# Minibinder variants against a SUKH-4 immunity protein

The target is the SUKH-4 immunity protein of a Streptomycetaceae toxin-antitoxin system, possibly a single domain of it.

Target sequence: MARVTPEMFDSVFAADQLVRIPGESVPVRITHGPSREYFTGTGFPLVRNWLYRSPVDEPSGEFSDLGTLRPELDEFIDIPGGAKEWLLVGRLGPDLLMLDGASGRVHAILNGSDEITPAHESLQELGFFLYVMQRERALFYGPYEDTDRSEDVRGAIDQVREELAAAGPDAFTAPGGSWPRLLREFKDEWVEYAPAGGGQHAGTSYPGEHGWWVPPHPA

Starting binder: MRIPPIQMTRIIYAVMEEMGILYEKAKKYFREFIKENDGIKLEKELSDEEIDEFIEAFREFVKEKEAE

A model of the two together, with the target as the first chain:
Amino acid sequence: MARVTPEMFDSVFAADQLVRIPGESVPVRITHGPSREYFTGTGFPLVRNWLYRSPVDEPSGEFSDLGTLRPELDEFIDIPGGAKEWLLVGRLGPDLLMLDGASGRVHAILNGSDEITPAHESLQELGFFLYVMQRERALFYGPYEDTDRSEDVRGAIDQVREELAAAGPDAFTAPGGSWPRLLREFKDEWVEYAPAGGGQHAGTSYPGEHGWWVPPHPA
Amino acid sequence: MRIPPIQMTRIIYAVMEEMGILYEKAKKYFREFIKENDGIKLEKELSDEEIDEFIEAFREFVKEKEAE
Repeated sequence: MARVTPEMFDSVFAADQLVRIPGESVPVRITHGPSREYFTGTGFPLVRNWLYRSPVDEPSGEFSDLGTLRPELDEFIDIPGGAKEWLLVGRLGPDLLMLDGASGRVHAILNGSDEITPAHESLQELGFFLYVMQRERALFYGPYEDTDRSEDVRGAIDQVREELAAAGPDAFTAPGGSWPRLLREFKDEWVEYAPAGGGQHAGTSYPGEHGWWVPPHPA
Repeated sequence: MRIPPIQMTRIIYAVMEEMGILYEKAKKYFREFIKENDGIKLEKELSDEEIDEFIEAFREFVKEKEAE
């Protein structure tokens, strides 16, 4: 199946946007060989202010386990045996991505509902998703130089969803899962803020002093 | 008026995490923030510094709303 490679990551991330850590820094609880290889060899994104927050940016400074992050969780839901030992491997928006270090499977803990859902069969699959999002970043950032961008952006987001669902169907089994929600929000948030005149320079910026966003003033 | 979707969601998530509020509440506050700040009009990728400034402004907005 689709699995990220170092070459894929190198093609879309700058060198300072990828991290590889020494084997001794990978928690011993991660016994799954391909997961260890992901952290030490393939690398993983470290991009400031992005949809994916790297585990190395966590305030704890470590791969915290679910039992530490959410000690109360099993009072509200049934959790799989061993889930308290799963390790945080990132955050995708509001949701925790938790690795089962023995199997290499990645689970999402959904913000609000606290539902545990399948996310990925492996870190290599997660990496492929992150690769695709970075490869297609122009859909999600700007600048918006084209007229008719809203129609093009919506269709392109649907194509990204199709590519991701084909590569990693587990990520899409729960309709409220992290990836379906994130992609729906990108598509819906764009529409919610689009000017009525679609097909023109939608989202024409209000020029401040420097021709871009002007922060609110304190009174 | 347009903030790139990926940067918009990052701003919402940052304040959600810092304030310890649920995602849907943070998103509702963000929509209110945008509407009250009629001059937020952006067609370009923000720098990291610009995102930090946006997060700061939005955080202060959320603090005010939570205190009401």

All structures and effects on binding here are computed predictions, plausible but unmeasured.

## Helix 1 and the outer contacts

The binder variant Met16→Gln + Leu42→Ile is predicted to be harmless. In helix 1, Met16 rests against target Pro94, whereas the more polar Gln only grazes it and target Asn111. Loop residue 42 moves from target Trp212 to Trp213, trading one aromatic partner for another. The starting design remains the running best.

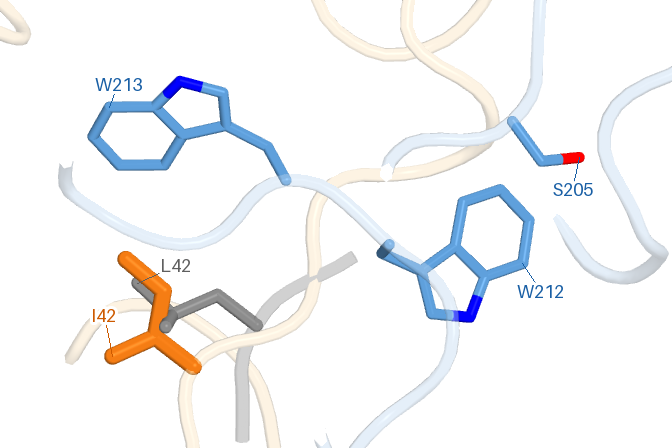
Leu42→Ile beside target Trp212 and Trp213, with the old side chain in gray, the new one in orange and target residues in blue. These views use one predicted model apiece and draw its polar contacts as dashes; the text follows the consensus of the predictions, so the two can differ.

Tyr13→Phe + Asp48→Leu is predicted to be harmful and is set aside. In the running best, Tyr13 lies on the target's Gly93–Pro94 loop and Asp48, in helix 3, meets target Arg48. The variant cannot be placed reliably on the target, so there are no new contacts to explain the decline.

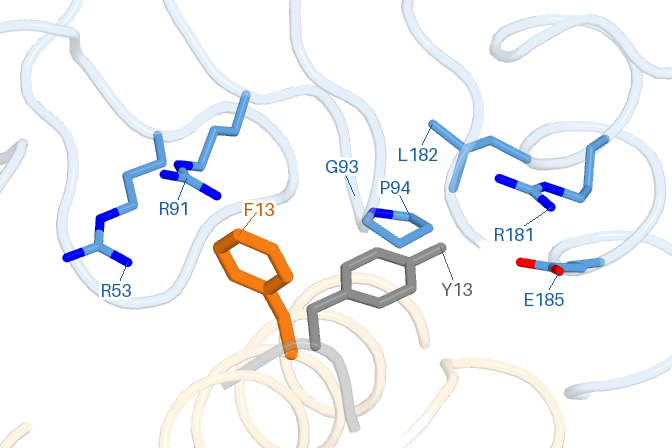
Tyr13→Phe among target Arg53, Gly93, Pro94 and Leu182.

For Tyr13→Phe + Phe33→Gln, the prediction is neutral, and the running best stands. Phe13 keeps target Gly93 and Pro94 and also reaches Arg53, while residue 33 in helix 2 switches from target Pro216 to Trp213. The tyrosine hydroxyl appears dispensable. That casts suspicion on Asp48→Leu in the previous variant, although it is not tested alone.

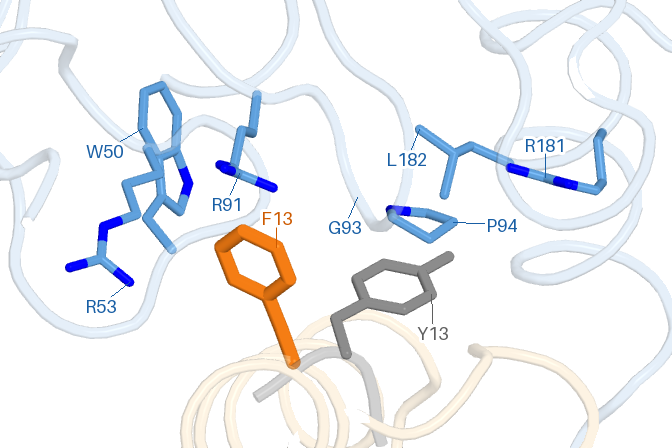
Tyr13→Phe with target Trp50, Arg53, Gly93 and Pro94.

Arg2→Glu + Gly39→Tyr is expected to be harmless, but brings no gain and is not kept. Arg2 lies along target Tyr144 and Ala194, where the shorter Glu makes only glancing contact. Tyr39 skims target Tyr206 and Trp213 from a loop position that had no stable partner. As the binder shifts, its Phe30 meets target Tyr193 and its Glu45 loses a salt bridge to target Arg137.

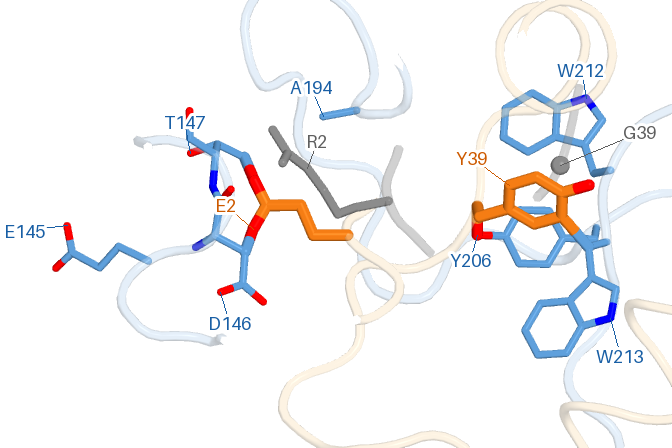
Arg2→Glu + Gly39→Tyr with target Glu145, Ala194, Tyr206 and Trp213.

No real change is predicted for Met1→Thr + Glu45→Ile, so neither mutation carries forward. Met1 hardly engages the target, and Thr finds no lasting contact. Ile45 gives up the salt bridge to target Arg137 and most of the packing against target Tyr141, which suggests that this charge pair is not essential.

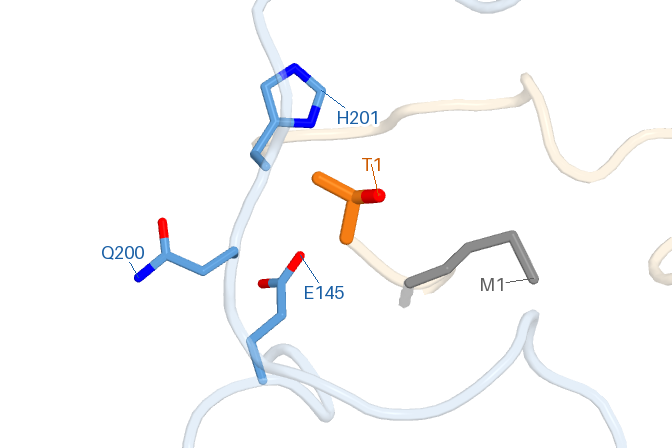
Met1→Thr near target Glu145, Gln200 and His201, with the old binder overlaid on the new pose.

## The Gly93–Pro94 loop and acidic helix of the target

Tyr13→Leu + Glu45→Gln is predicted to be helpful, and both mutations enter the running best. Leu13 covers target Gly93 and Pro94 as Tyr did. Gln45 stays against target Tyr141 without the salt bridge to Arg137, and binder Glu17 loses its pairing with target Arg91. A smaller aliphatic side chain may sit more comfortably on the target loop, but the contacts show no obvious gain and the two mutations are not separated.

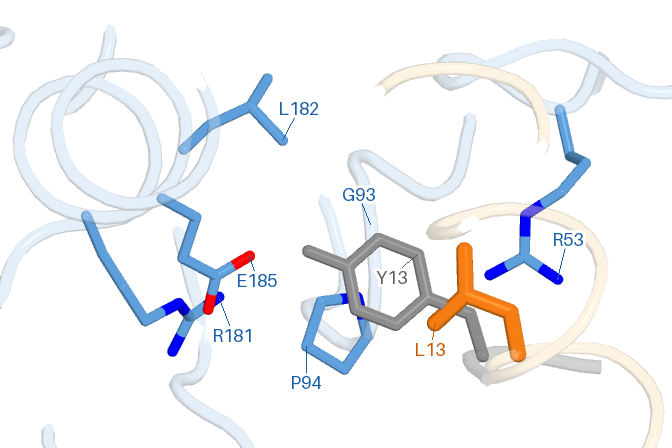
Tyr13→Leu beside target Gly93, Pro94 and Leu182.

A harmful effect is predicted for Leu13→Tyr + Arg31→Leu, which is dropped. Tyr13 occupies the same target loop as Leu. In helix 2, Arg31 forms a salt bridge with target Glu189 and both hydrogen-bonds to and leans on target Tyr193. Leu retains only the nonpolar contact. The cost could come from those lost polar interactions, the return of the bulky ring, or both.

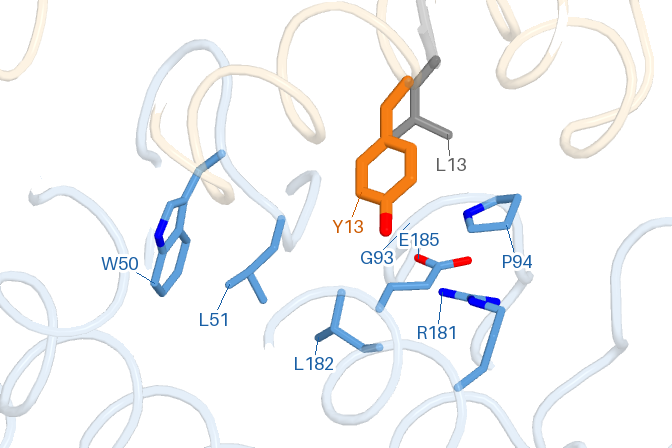
Leu13→Tyr among target Leu51, Gly93, Pro94 and Leu182.

Lys27→Arg + Phe30→Ile is predicted to be very harmful. Lys27 pairs with target Glu185 and Glu189 and lies against Trp190, which binder Phe30 just brushes. The variant has no dependable modelled pose and is discarded. Since Arg preserves the charge, side-chain shape or the binder's own packing may be responsible, but the contacts cannot settle this.

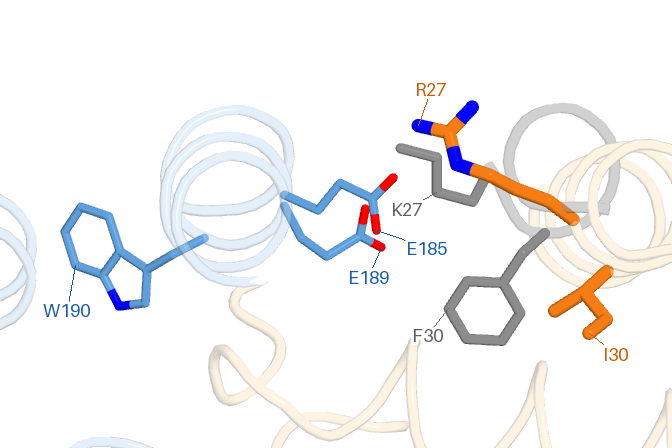
Lys27→Arg + Phe30→Ile with target Glu185, Glu189 and Trp190.

With Ile12→Lys + Lys41→Arg, the predicted effect is harmful, and the running best is unchanged. Lys12 replaces a hydrophobic contact on target Trp190 with salt bridges to Glu185 and Glu189. Residue 41 moves from the fringe of target Trp212 onto Pro195. Meanwhile, binder Lys27 loses its bridge to target Glu185, so the new lysine may be competing for acids that already have a partner.

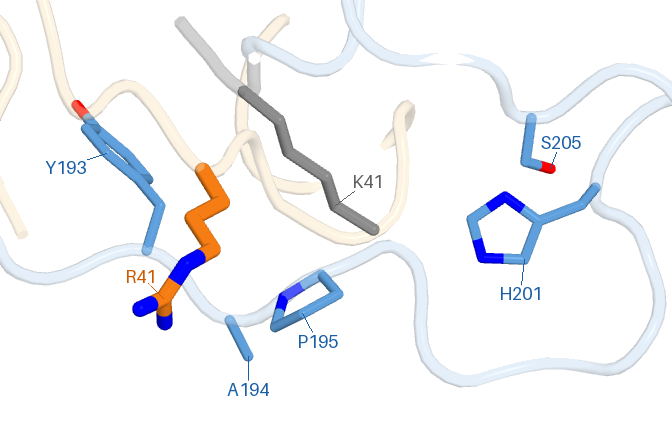
Lys41→Arg near target Tyr193, Ala194 and Pro195.

## The binder's loops and helix 3

Leu42→Lys + Asp48→Pro comes out as harmless in the prediction and is not adopted. Leu42 touches target Trp212, and Asp48 meets target Arg48 and hydrogen-bonds to Asn49. Neither replacement holds a steady contact. New packing of binder Arg2 against target Val191 and binder Phe30 against target Tyr193 may compensate, or the mutated positions may simply contribute little.

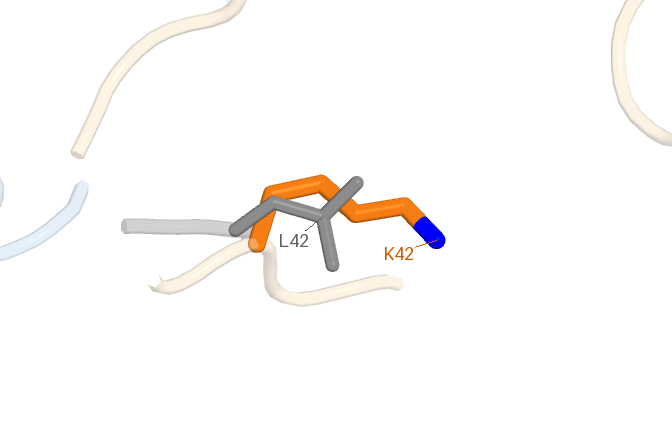
Leu42→Lys, with the old binder overlaid on the new pose and no target residue near enough to show.

Pro4→Lys + Pro5→Leu is predicted to be harmful, so both prolines stay. Lys4 keeps the contact with target Tyr141. At the start of helix 1, Pro5 nestles against target Tyr144, Phe186 and Trp190, while Leu exchanges Tyr144 for Glu189. Binder Ile6 also leaves target Leu51, and binder Met8 leaves target Trp190. Proline rigidity may help seat this end of the helix.

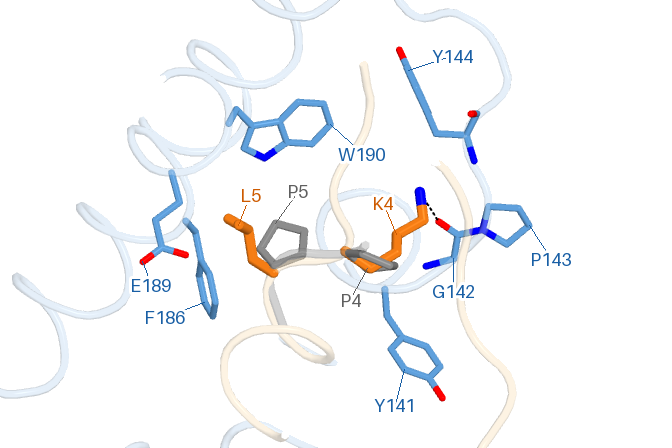
Pro4→Lys + Pro5→Leu among target Tyr141, Tyr144, Phe186 and Trp190.

The prediction for Lys41→His + Phe54→Leu is neutral, leaving the running best in place. Residue 41 remains marginal, grazing target Trp213 instead of Trp212. Phe54 in helix 3 spans both tryptophans, whereas Leu reaches only Trp212. An aromatic ring does not seem necessary at this position.

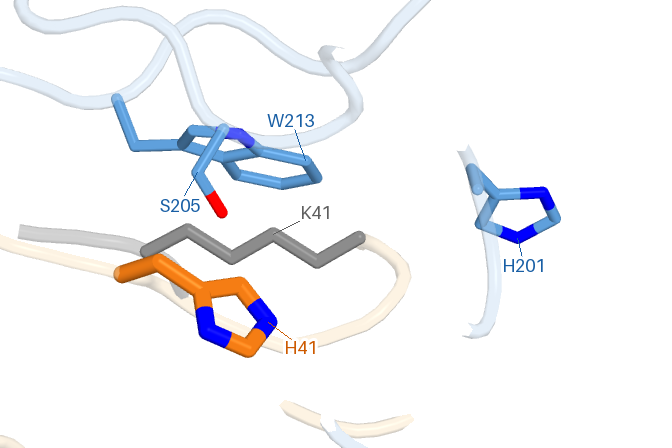
Lys41→His near target His201, Ser205 and Trp213.

Asp48→Glu + Ala57→Val is predicted to be harmless and is not carried forward. Despite keeping the charge, Glu48 loses the contact with target Arg48 and the hydrogen bond to target Asn49. Val57 reaches target Trp213, which Ala did not, and this extra hydrophobic contact may offset the loss.

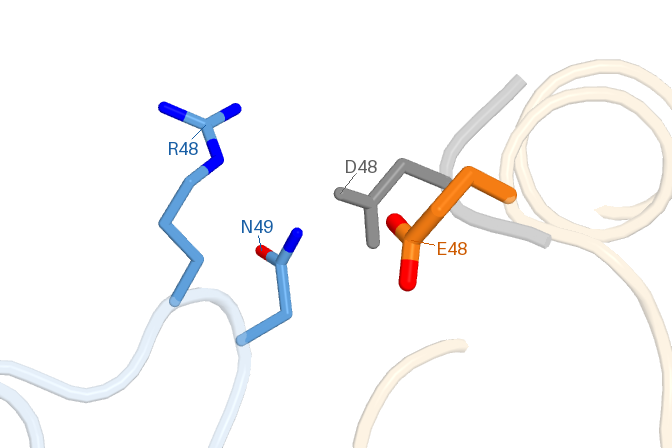
Asp48→Glu beside target Arg48 and Asn49.

## The target surface around Leu51 and Tyr141

Ile6→Met + Thr9→Met is predicted to be helpful and becomes the running best. Met6 retains the contacts of Ile with target Leu51, Phe140, Tyr141 and Phe186, adds Trp50, and forms a backbone-to-backbone hydrogen bond with Phe140. Thr9 offers a hydrogen bond to target Trp190, whereas Met9 settles among target Leu51, Leu182, Phe186 and Trp190.

Long, flexible side chains probably fill this hydrophobic patch more fully, and methionine generally suits a helix better than β-branched residues do. The share of each mutation is unknown.

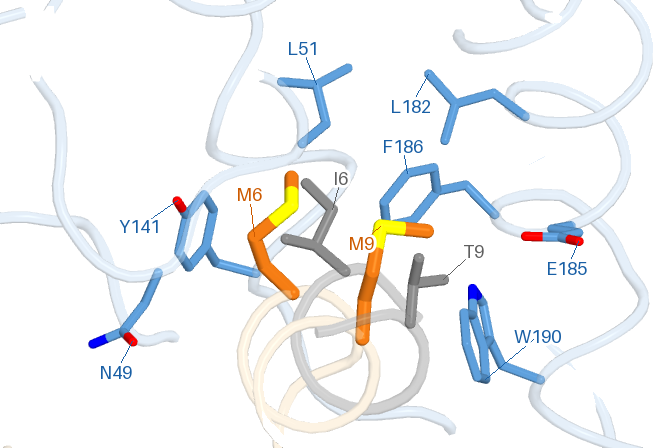
Ile6→Met + Thr9→Met among target Leu51, Tyr141, Leu182, Phe186 and Trp190.

Met9→Ser + Met16→Tyr is expected to be very harmful and is not kept. The small, polar Ser9 loses all of methionine's packing on target Leu51, Leu182, Phe186 and Trp190. Tyr16 keeps target Pro94 and gains a hydrogen bond to Asn111. Uncovering the hydrophobic patch is the likelier cause, though a penalty from the larger tyrosine cannot be excluded.

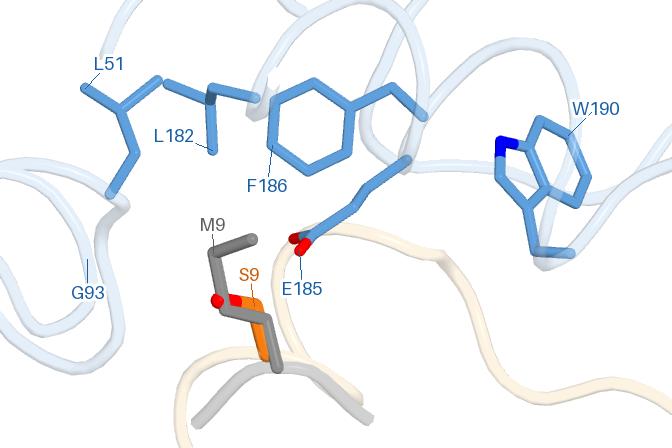
Met9→Ser with target Leu51, Leu182, Phe186 and Trp190.

Arg10→Ala + Gln45→Glu is predicted to be very helpful, and both mutations are kept. Ala10 still touches target Asn49 but lacks arginine's hydrogen bond to it. Residue 45 leaves target Trp213 and, as Glu, regains the salt bridge to target Arg137 and the contact with Tyr141. In the shifted pose, binder Arg2, Gln7 and Ile34 pick up target Val191, Tyr141 and Tyr193, respectively.

Removing a long, positive side chain, which lies near target Arg53 in some earlier poses, may let helix 1 settle better. The restored salt bridge may contribute too, although earlier variants lose it without an overall penalty.

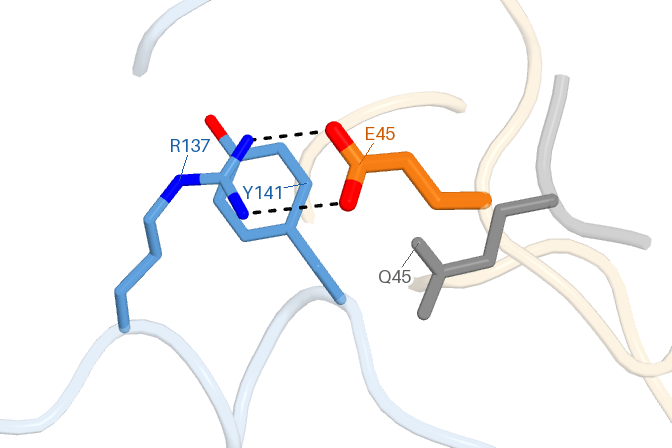
Gln45→Glu beside target Arg137 and Tyr141, with the old binder overlaid on the new pose.

## The whole interface

The best design overall carries Ile6→Met + Thr9→Met + Arg10→Ala + Tyr13→Leu, with position 45 back at its original Glu. It is predicted to be far better than the start, and its interface is modelled with confidence.

Final binder: MRIPPMQMMAIILAVMEEMGILYEKAKKYFREFIKENDGIKLEKELSDEEIDEFIEAFREFVKEKEAE

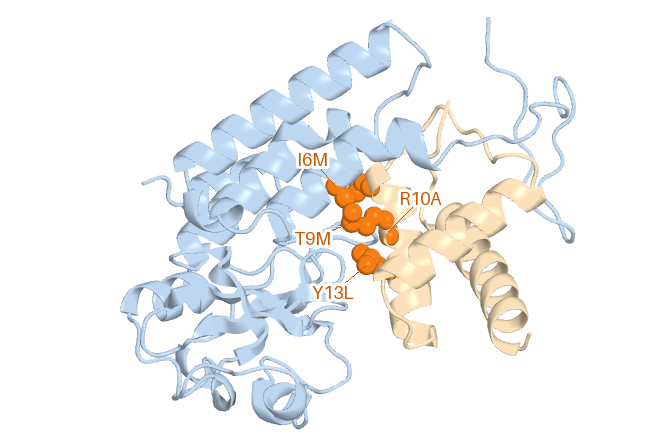
The final complex, with the target in pale blue, the binder in pale orange and side chains that differ from the start as orange spheres.

The predictions favor a hydrophobic face on binder helix 1. Long nonpolar side chains at positions 6 and 9 cover the target patch around Leu51, Phe140, Leu182 and Phe186, preceded by the binder's rigid Pro4 and Pro5. A small residue at binder position 10 and a leucine at 13, over target Gly93 and Pro94, complete this face. Because the mutations come in pairs, these individual preferences are inferences.

Around that core, the favored design matches the target's charges, with binder Lys27 at target Glu185, binder Glu17 at target Arg53 and, less critically, binder Glu45 at target Arg137. It also keeps binder Arg31 against target Tyr193. Binder positions 2, 33, 42 and 54 appear more forgiving.

The predictions argue against a small polar residue at binder position 9, a positive charge at 12, and replacing the proline pair or the Lys27 and Phe30 pair. New salt bridges or hydrogen bonds are not enough in the variants that give up hydrophobic packing at position 9 or 12.